# A helical minibinder against a horseshoe crab globin

A tyrosine sits in the middle of a largely helical surface on globin C, coelomic-like, from Limulus polyphemus, with small side chains and a leucine nearby and charged residues farther out. This is the site addressed by our 69-residue minibinder.

The target sequence, possibly one domain of the protein: MGGLLSFFWSGESPDIDIPDEGSGLTPREKQNIRKTWAIVQKNVKENGVELFIRFFDAHPDYIKLFKPLANIPRDQLRSSKRLEAHALSVMYAITSLVDSLDDVECLKELLLKTAHNHAHRGVQGEQFDHLTIIILKFLRDGLGSSFTPPVGEAWEKAFNVMNEIIKQGLKEHAVEK

The starting binder: DEEEIEAVYRRNLDALLARFLAAADDGDGDGDDAETALDALLYFLSHYFDPDNPIYRSYYRRIERYVRR

This is the structural model for those sequences.
């Protein structure tokens, strides 16, 4: 009796910590991801540019995978309109993945399409793993006190699921040729 | 399925188009912001669609007068 009444006064859904079968993410984890991504979206172009500057500083050879950017000198890269447009487009693609967290079938299809498009450019699972490390640190640095341990765990779990699907898509493309 | 994926991509394209139109209509906004949003939209179209795809053509028609002058 008291436990049931206590539950109703919590103000939280009884399902908030029950993992979704398809993704393994709980509704609380998805809330944490959406809330913190909304903060990033307030300055989406600038945050996207910073993310890619960090990525290319950590992995200088990866810029060659982005042919429109490959010949831009590093000291001109941050202000490059080509980088700004590329970064903005990618940030909206990430927003679509975040918005699809409740639709695992759609999320999987988006990720498989992403894998197939990048396989044609010679991108491998390793580049996505390295990007995840950069994104997680970018989020920690940029969100400050909002990047609590539960938030970090939610993002890490989400990226692990997404990268597993991407790697499966890259593997399927390589088998086909 | 393809219909669900296309709906997600249209939302992205609509968001980029709305960002472009807002920057262009501001009047005091940086012309670079409008140009950046337009280029991001064109990049997204080119990355996910062939030029003969109906979605590509639909969005390109809506912006083509801004792409080259």
């Amino acid at each position: 009796m008291g436990g049931l009444l206590s539950f109703f006064w919590s103000g939280e859904s009884p399902d908030i910590d029950i993992p979704d079968e398809g993704s393994g993410l709980t509704p609380r984890e998805k809330q944490n991801i959406r809330k913190t991504w909304a903060i990033v979206q307030k300055n989406v172009k600038e945050n996207g540019v910073e993310l890619f500057i960090r990525f290319f500083d950590a992995h200088p050879d990866y810029i060659k995978l982005f042919k429109p950017l490959a010949n831009i000198p590093r000291d001109q890269l941050r202000s490059s309109k080509r980088l700004e447009a590329h970064a903005l487009s990618v940030m909206y693609a990430i927003t679509s993945l975040v918005d699809s967290l409740d639709d695992v079938e759609c999320l999987k299809e988006l990720l498989l399409k992403t894998a197939h498009n990048h396989a044609h450019r010679g991108v491998q699972g390793e580049q996505f793993d390295h990007l995840t490390i950069i994104i997680l640190k970018f989020l920690r640095d940029g969100l400050g006190s909002s990047f609590t341990p539960p938030v970090g765990e939610a993002w890490e779990k989400a990226f692990n699921v997404m990268n597993e699907i991407i790697k499966q898509g890259l593997k399927e493309h390589a088998v086909e040729k | 399925d393809e219909e669900e994926i296309e709906a997600v991509y249209r939302r992205n394209l609509d968001a980029l188009l709305a960002r472009f139109l807002a920057a262009a209509d501001d009047g005091d906004g940086d012309g670079d912001d409008a140009e950046t949003a337009l280029d991001a939209l064109l990049y997204f179209l080119s990355h996910y669609f062939d030029p003969d795809n109906p979605i590509y053509r639909s969005y390109y028609r809506r912006i083509e007068r801004y792409v080259r002058r």

That tyrosine is the target's Tyr92. The binder's first helix lays Asn12, Ala15 and Leu16 against it, while its second helix runs from the target's Lys81 to Asn117. All structures and outcomes here are computed, and none is measured by experiment. Each variant is built on the best design so far, the incumbent, and compared with it. Swaps always refer to binder residues.

## Around the target's Leu88 and Glu84

The first variant is L16F/R19W. The binder's Leu16 rests on the target's Leu88 and Tyr92, and Arg19 also leans on Leu88. Carrying L16F/R19W, the binder is predicted to form a weaker interaction than the starting design. No reliable pose emerges. The rings may be too bulky here, but neither can be blamed individually.

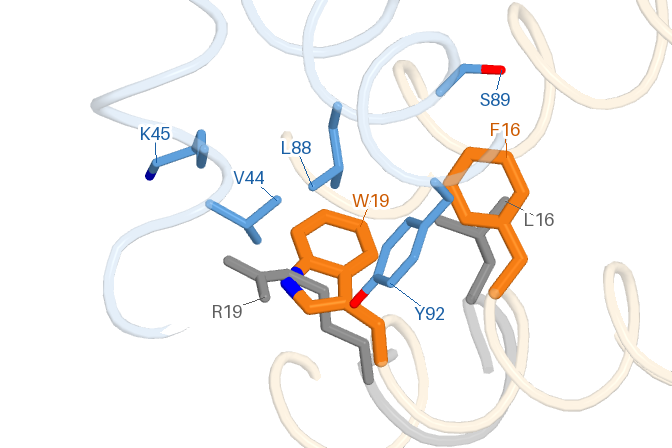
L16F/R19W laid onto the earlier pose near the target's Leu88 and Tyr92, with old side chains gray, new ones orange and target residues blue. Throughout, dashed lines are the polar contacts of just the one model drawn; the description keeps to bonds found in a majority of the models.

T36V replaces a threonine on the second helix that touches and hydrogen-bonds to the target's Glu84. In its presence, predicted binding appears greatly enhanced, and this variant becomes the incumbent. Val36 gives up the hydrogen bond and nestles against Lys81, Glu84 and Ala85. Valine is essentially threonine with a methyl for the hydroxyl, so the spot probably prefers a nonpolar group. Lysine and glutamate have hydrocarbon stems, which can supply a greasy surface despite their charged tips.

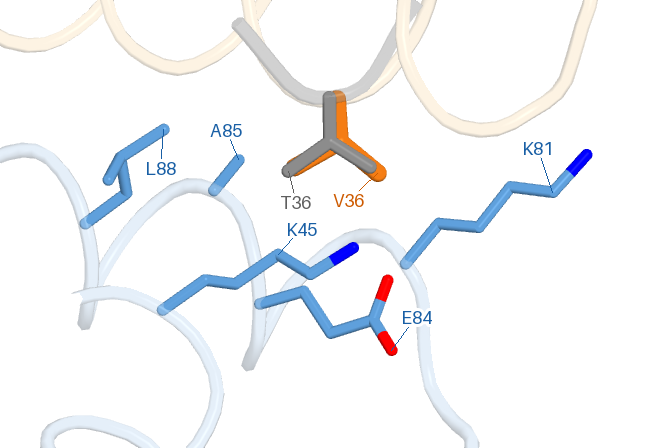
T36V beside the target's Lys81, Glu84 and Ala85.

## Along the binder's second helix

Y48Q removes a binder tyrosine that lies against the target's Lys113. The variant's predicted affinity sinks far below the incumbent's. The binder can no longer be placed with confidence. I suspect that a flexible amide is a poor substitute for a flat ring against the lysine's stem.

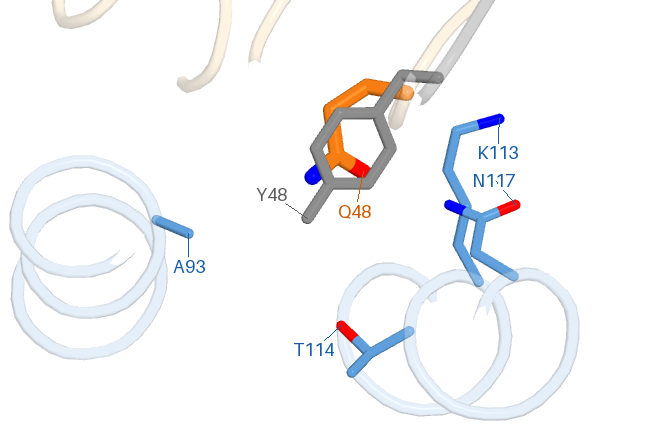
Y48Q near the target's Lys113, Thr114 and Asn117.

Y48H puts a smaller ring at the same Lys113 contact. In this variant, the binder's modelled hold is weaker. His48 makes a backbone hydrogen bond to Lys113 in place of the packing. Elsewhere, the binder's Arg11 reaches Asp99 and Phe44 picks up Ser89 and Tyr92, while Val8 leaves Leu110. The loss is milder than with glutamine, perhaps because histidine keeps some aromatic surface.

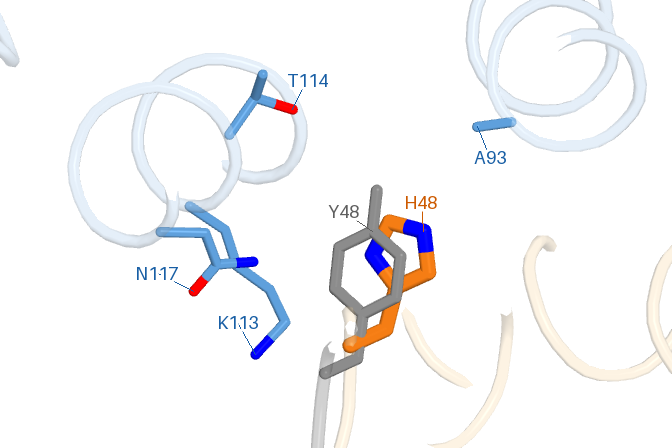
Y48H near the target's Lys113, Thr114 and Asn117.

Next comes D33Q/A40V. The binder's Asp33 forms a salt bridge with the target's Lys45, and Ala40 sits against Ala85 and Leu88. Basically, the pair pushes predicted binding sharply downward. With no trustworthy pose, either the lost charge or the added bulk could be responsible.

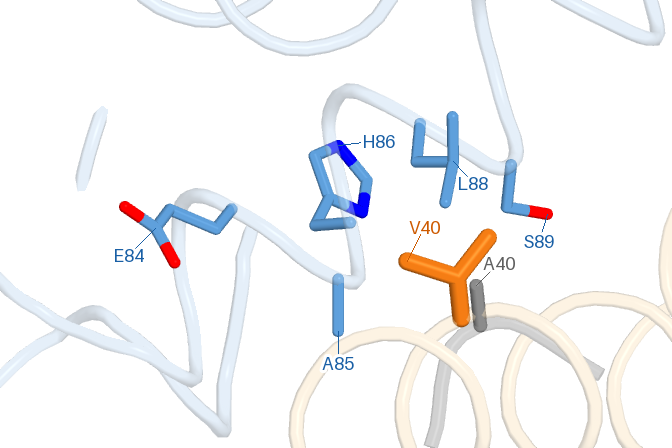
A40V laid onto the earlier pose, facing the target's Ala85, Leu88 and Ser89.

A40I changes only that alanine against Ala85 and Leu88. Carrying it, the binder forms a far weaker computed interaction than the incumbent. Again the placement is uncertain, but this time a single swap is responsible. The helices probably approach so closely here that a branched side chain props them apart.

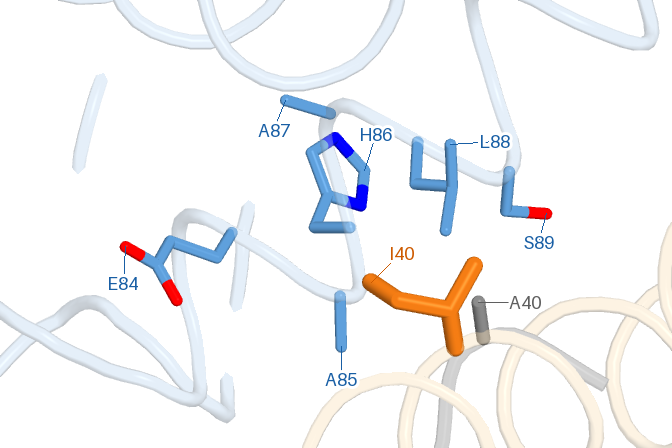
A40I laid onto the earlier pose, facing the target's Ala85, Leu88 and Ser89.

About a turn along, Y43L replaces a tyrosine that hydrogen-bonds to the target's His86 and contacts both it and Ser89. With leucine present, modelled binding appears enhanced, and Y43L joins T36V in the incumbent. Leu43 lies on Ala85 and His86. As at position 36, a hydrogen bond proves dispensable, probably because a compact nonpolar side chain fits this surface better.

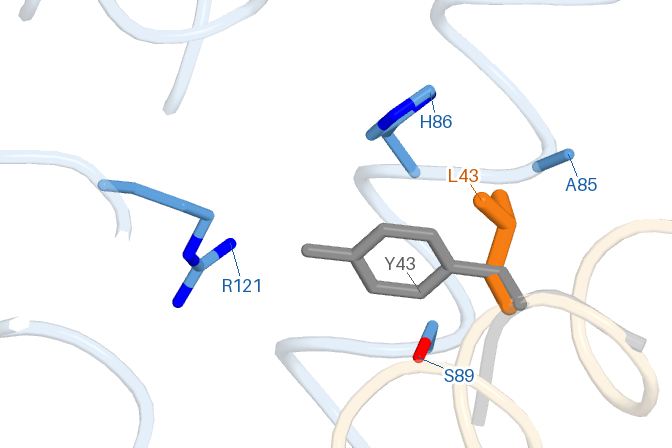
Y43L against the target's Ala85, His86 and Ser89.

Y48H is now tried on this incumbent, in which the binder's Tyr48 leans on the target's Asn117. The variant's computed affinity probably stays level, and the tyrosine is kept. His48 again makes a backbone hydrogen bond to Lys113. The cost of this swap evidently depends on its background, possibly because the tyrosine it replaces sits differently.

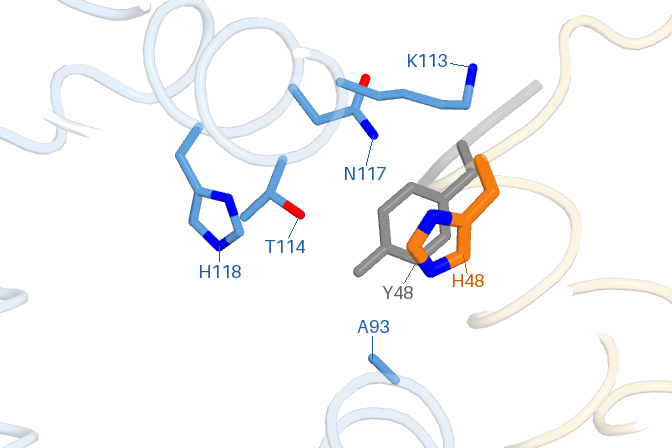
Y48H among the target's Lys113, Asn117 and His118.

## The first helix and the middle of the site

L16W enlarges the binder leucine that touches the target's Leu88 and Tyr92. In this variant, the predicted hold is much weaker. Trp16 finds Tyr92 and Thr95 and hydrogen-bonds to Ser96, while Val8 gains Cys106 and His47 gains Thr114. However, Val8 leaves Ser96, Ala15 leaves Tyr92 and Arg19 leaves Leu88. The indole seems to make its contacts by displacing the rest of the helix.

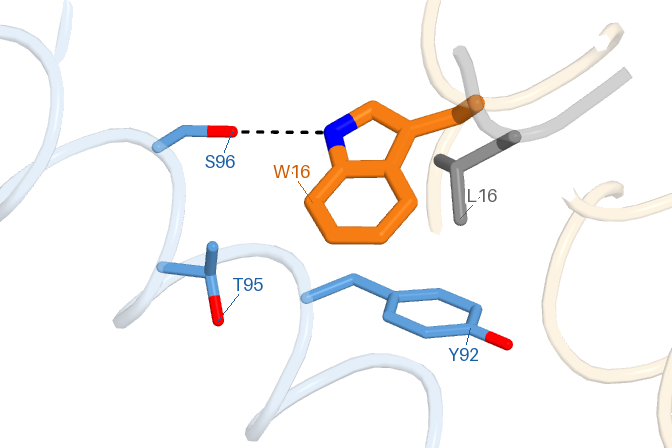
L16W with the target's Tyr92, Thr95 and Ser96, the old binder laid onto the new pose.

E4D shortens a binder glutamate that sits close to the like charge of the target's Asp103. Basically, it moves predicted binding nowhere, and is not adopted. Asp4 leaves the two acids close together, so little changes chemically. A distant backbone hydrogen bond from Tyr48 to Lys113 appears, with no evident benefit.

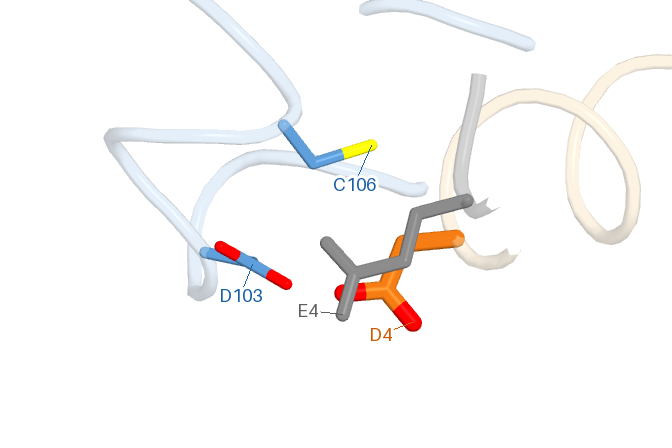
E4D near the target's Asp103 and Cys106.

E4Q/A40V neutralizes the same glutamate beside Asp103 and enlarges Ala40, which now contacts the target's Ala85, Leu88 and Ser89. Carrying both, the binder is expected to interact far more weakly than the incumbent. Gln4 hydrogen-bonds to Asp103, and Val40 extends to Tyr92. Meanwhile Val8 trades Ser96 for Cys106, Ala15 loses Tyr92 and Leu16 loses Leu88. Given the isoleucine result, I suspect the valine is acting as a wedge, although this pair does not isolate it.

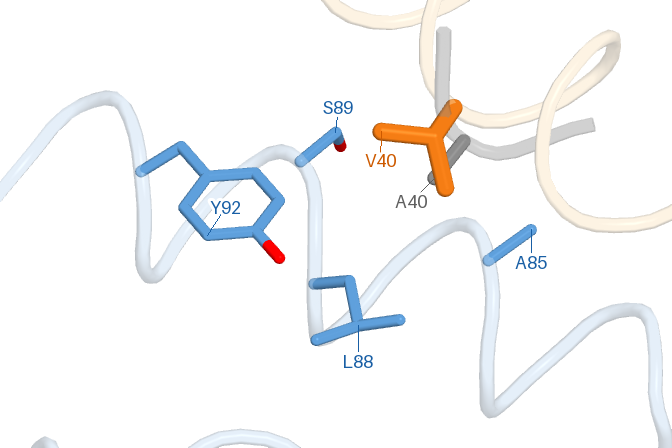
A40V against the target's Ala85, Leu88, Ser89 and Tyr92.

A40G instead removes the methyl that meets Ala85, Leu88 and Ser89. In its presence, computed binding appears unaffected, and alanine stays. Gly40 only grazes those residues. Leu16 loses Leu88, while Val8 gains Asp99 and Cys106 and the binder's Asp1 makes a backbone hydrogen bond to Glu105. Staying small seems to matter more at position 40 than the methyl's own contacts.

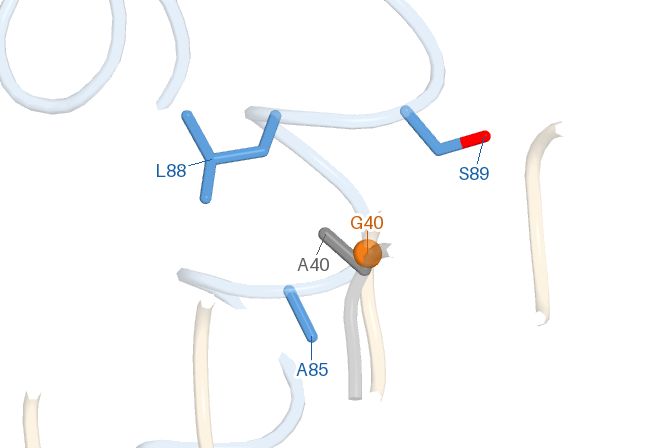
A40G opposite the target's Ala85, Leu88 and Ser89.

## The charged edges and neighboring contacts

D33Q/A37E alters the binder aspartate paired with the target's Lys45, along with an alanine that just brushes Leu88. The variant's predicted affinity rises above the incumbent's, and both swaps are carried forward. Gln33 hydrogen-bonds to Lys45, and Glu37 takes over the salt bridge. Val8 also gains Cys106, Arg19 gains Tyr92 and His47 hydrogen-bonds to Thr114, while Leu16 loses Leu88 and Ala40 loses Ser89. Engaging the lysine from successive helical turns may explain the gain, but the credit belongs to the pair.

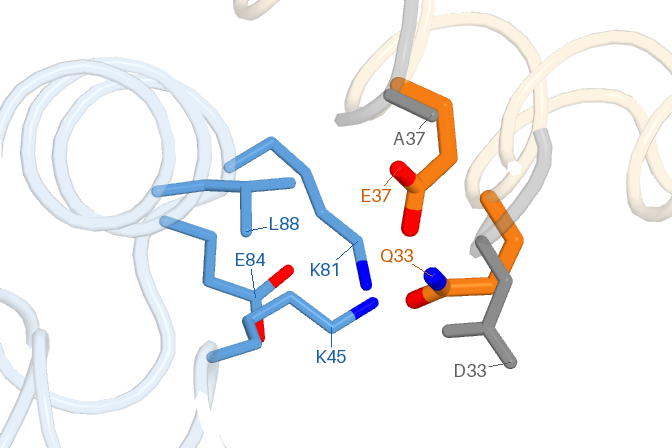
D33Q/A37E around the target's Lys45, with Lys81, Glu84 and Leu88 nearby.

I5V trims a binder isoleucine resting on the target's Cys106 and Glu109. In this variant, the modelled hold is unchanged, so the incumbent stands. Val5 reaches the same partners, suggesting that the extra carbon contributes little.

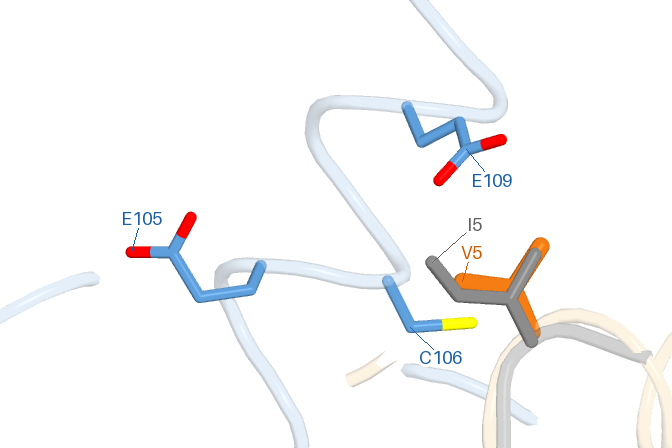
I5V beside the target's Cys106 and Glu109.

E4K reverses the charge of the binder glutamate next to the target's Asp103. Basically, predicted binding stays where it was, and Glu4 remains. Lys4 does form a salt bridge with Asp103. An ion pair at the edge of an interface may earn little, because water already solvates both charges well.

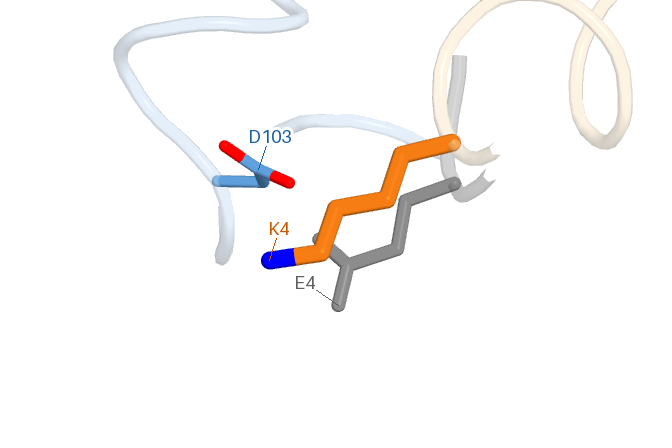
E4K facing the target's Asp103.

V36N/A40K changes the binder valine lying on the target's Lys81, Glu84 and Ala85, and the alanine on Ala85 and Leu88. Carrying these swaps, the binder forms a much weaker predicted interaction. No convincing pose is found. Asparagine makes position 36 polar again and lysine puts length and charge into a seemingly tight space, so either could do the damage.

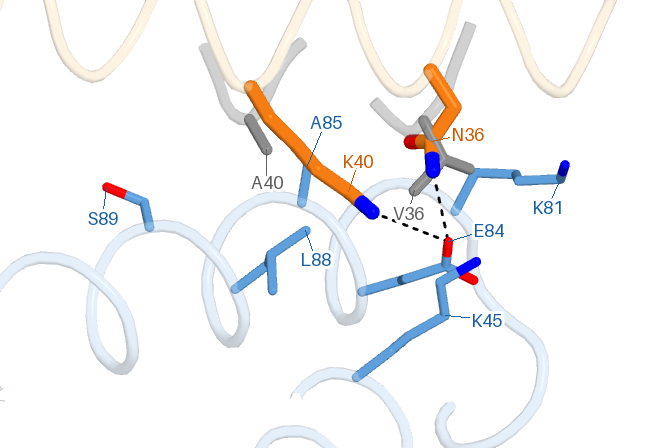
V36N/A40K near the target's Lys81, Glu84, Ala85 and Leu88.

R11F/Y48I touches both helices. The binder's Arg11 lies against the target's Asp99 and forms a salt bridge with it, while Tyr48 contacts Leu110 and Lys113 and has a backbone hydrogen bond to the latter. With both swaps present, modelled binding appears greatly diminished. Phe11 hardly reaches Asp99. Ile48 keeps the backbone bond but loses the packing, and His47 gains a hydrogen bond to Asn117. The missing ion pair and the missing tyrosine ring are both plausible causes.

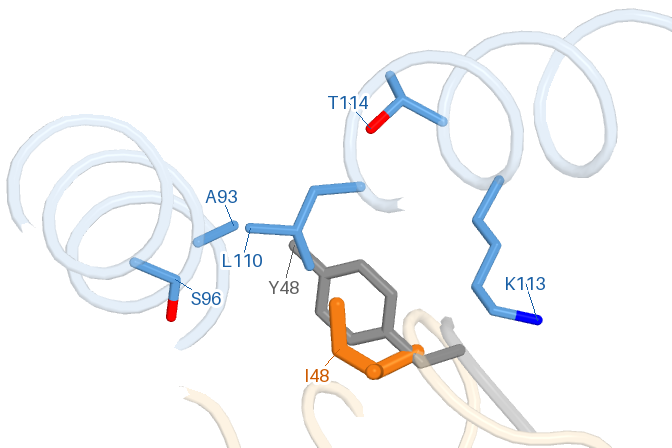
Y48I near the target's Leu110, Lys113 and Thr114.

L16M/D32G replaces the binder leucine on the target's Tyr92 and an aspartate resting on Lys81. The variant's computed affinity probably stays level, and neither swap is kept. Met16 still meets Tyr92, presumably because it is flexible and similar to leucine in size, while Gly32 scarcely contacts Lys81. Ala15 loses Tyr92, and the target's Lys45 loses both its bridge to Glu37 and its unfavorable closeness to Arg19. These changes may offset one another.

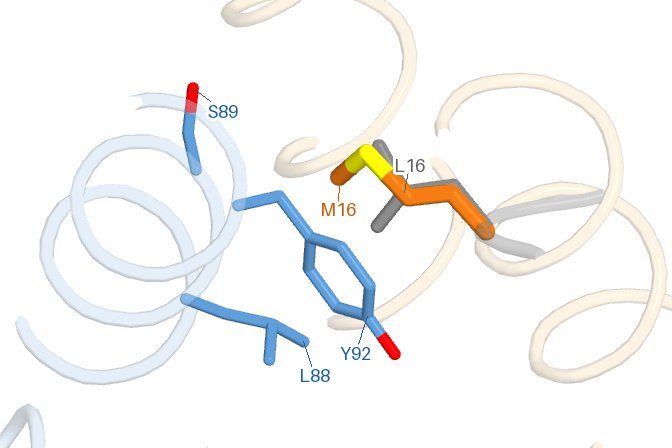
L16M beside the target's Leu88, Ser89 and Tyr92.

## The whole interface

The best design carries D33Q/T36V/A37E/Y43L. It has a confidently modelled interface and is predicted to bind far better than the start.

Its sequence: DEEEIEAVYRRNLDALLARFLAAADDGDGDGDQAEVELDALLLFLSHYFDPDNPIYRSYYRRIERYVRR

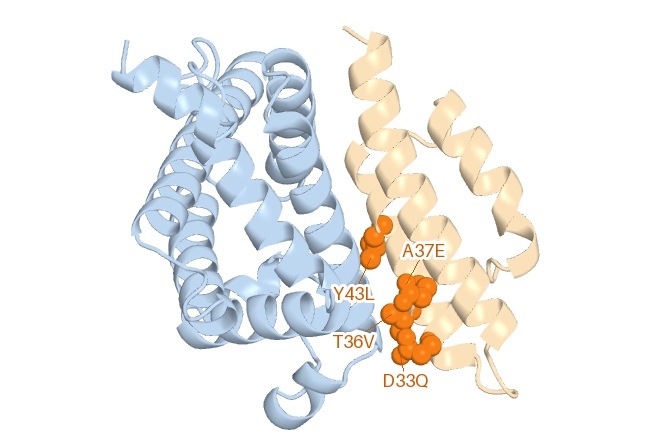
The final complex, with the target pale blue, the binder pale orange and the side chains that differ from the start as orange spheres.

The predictions favor a close, nonpolar fit between the binder's second helix and the target's Lys81 to Ser89 stretch. Valine suits position 36 and leucine suits 43, even at the cost of hydrogen bonds. Between them, position 40 should stay as small as alanine or glycine, since every variant with something larger there fares much worse.

Against the target's Tyr92, the models favor leucine at binder position 16, tolerate methionine and disfavor the variants with aromatic rings. The binder's Asn12, Ala15 and Phe44 also contact this tyrosine, but their preferences are untested. Near the target's Leu110 and Lys113, tyrosine is the safest choice at position 48. Histidine passes in only one background, and glutamine is best avoided.

Among the polar contacts, the predictions favor Gln33 and Glu37 together beside the target's Lys45. Arg11 is worth keeping opposite Asp99, though its contribution is never isolated. Binder positions 4, 5 and 32 look permissive, and even a new salt bridge to the target's Asp103 brings no predicted gain.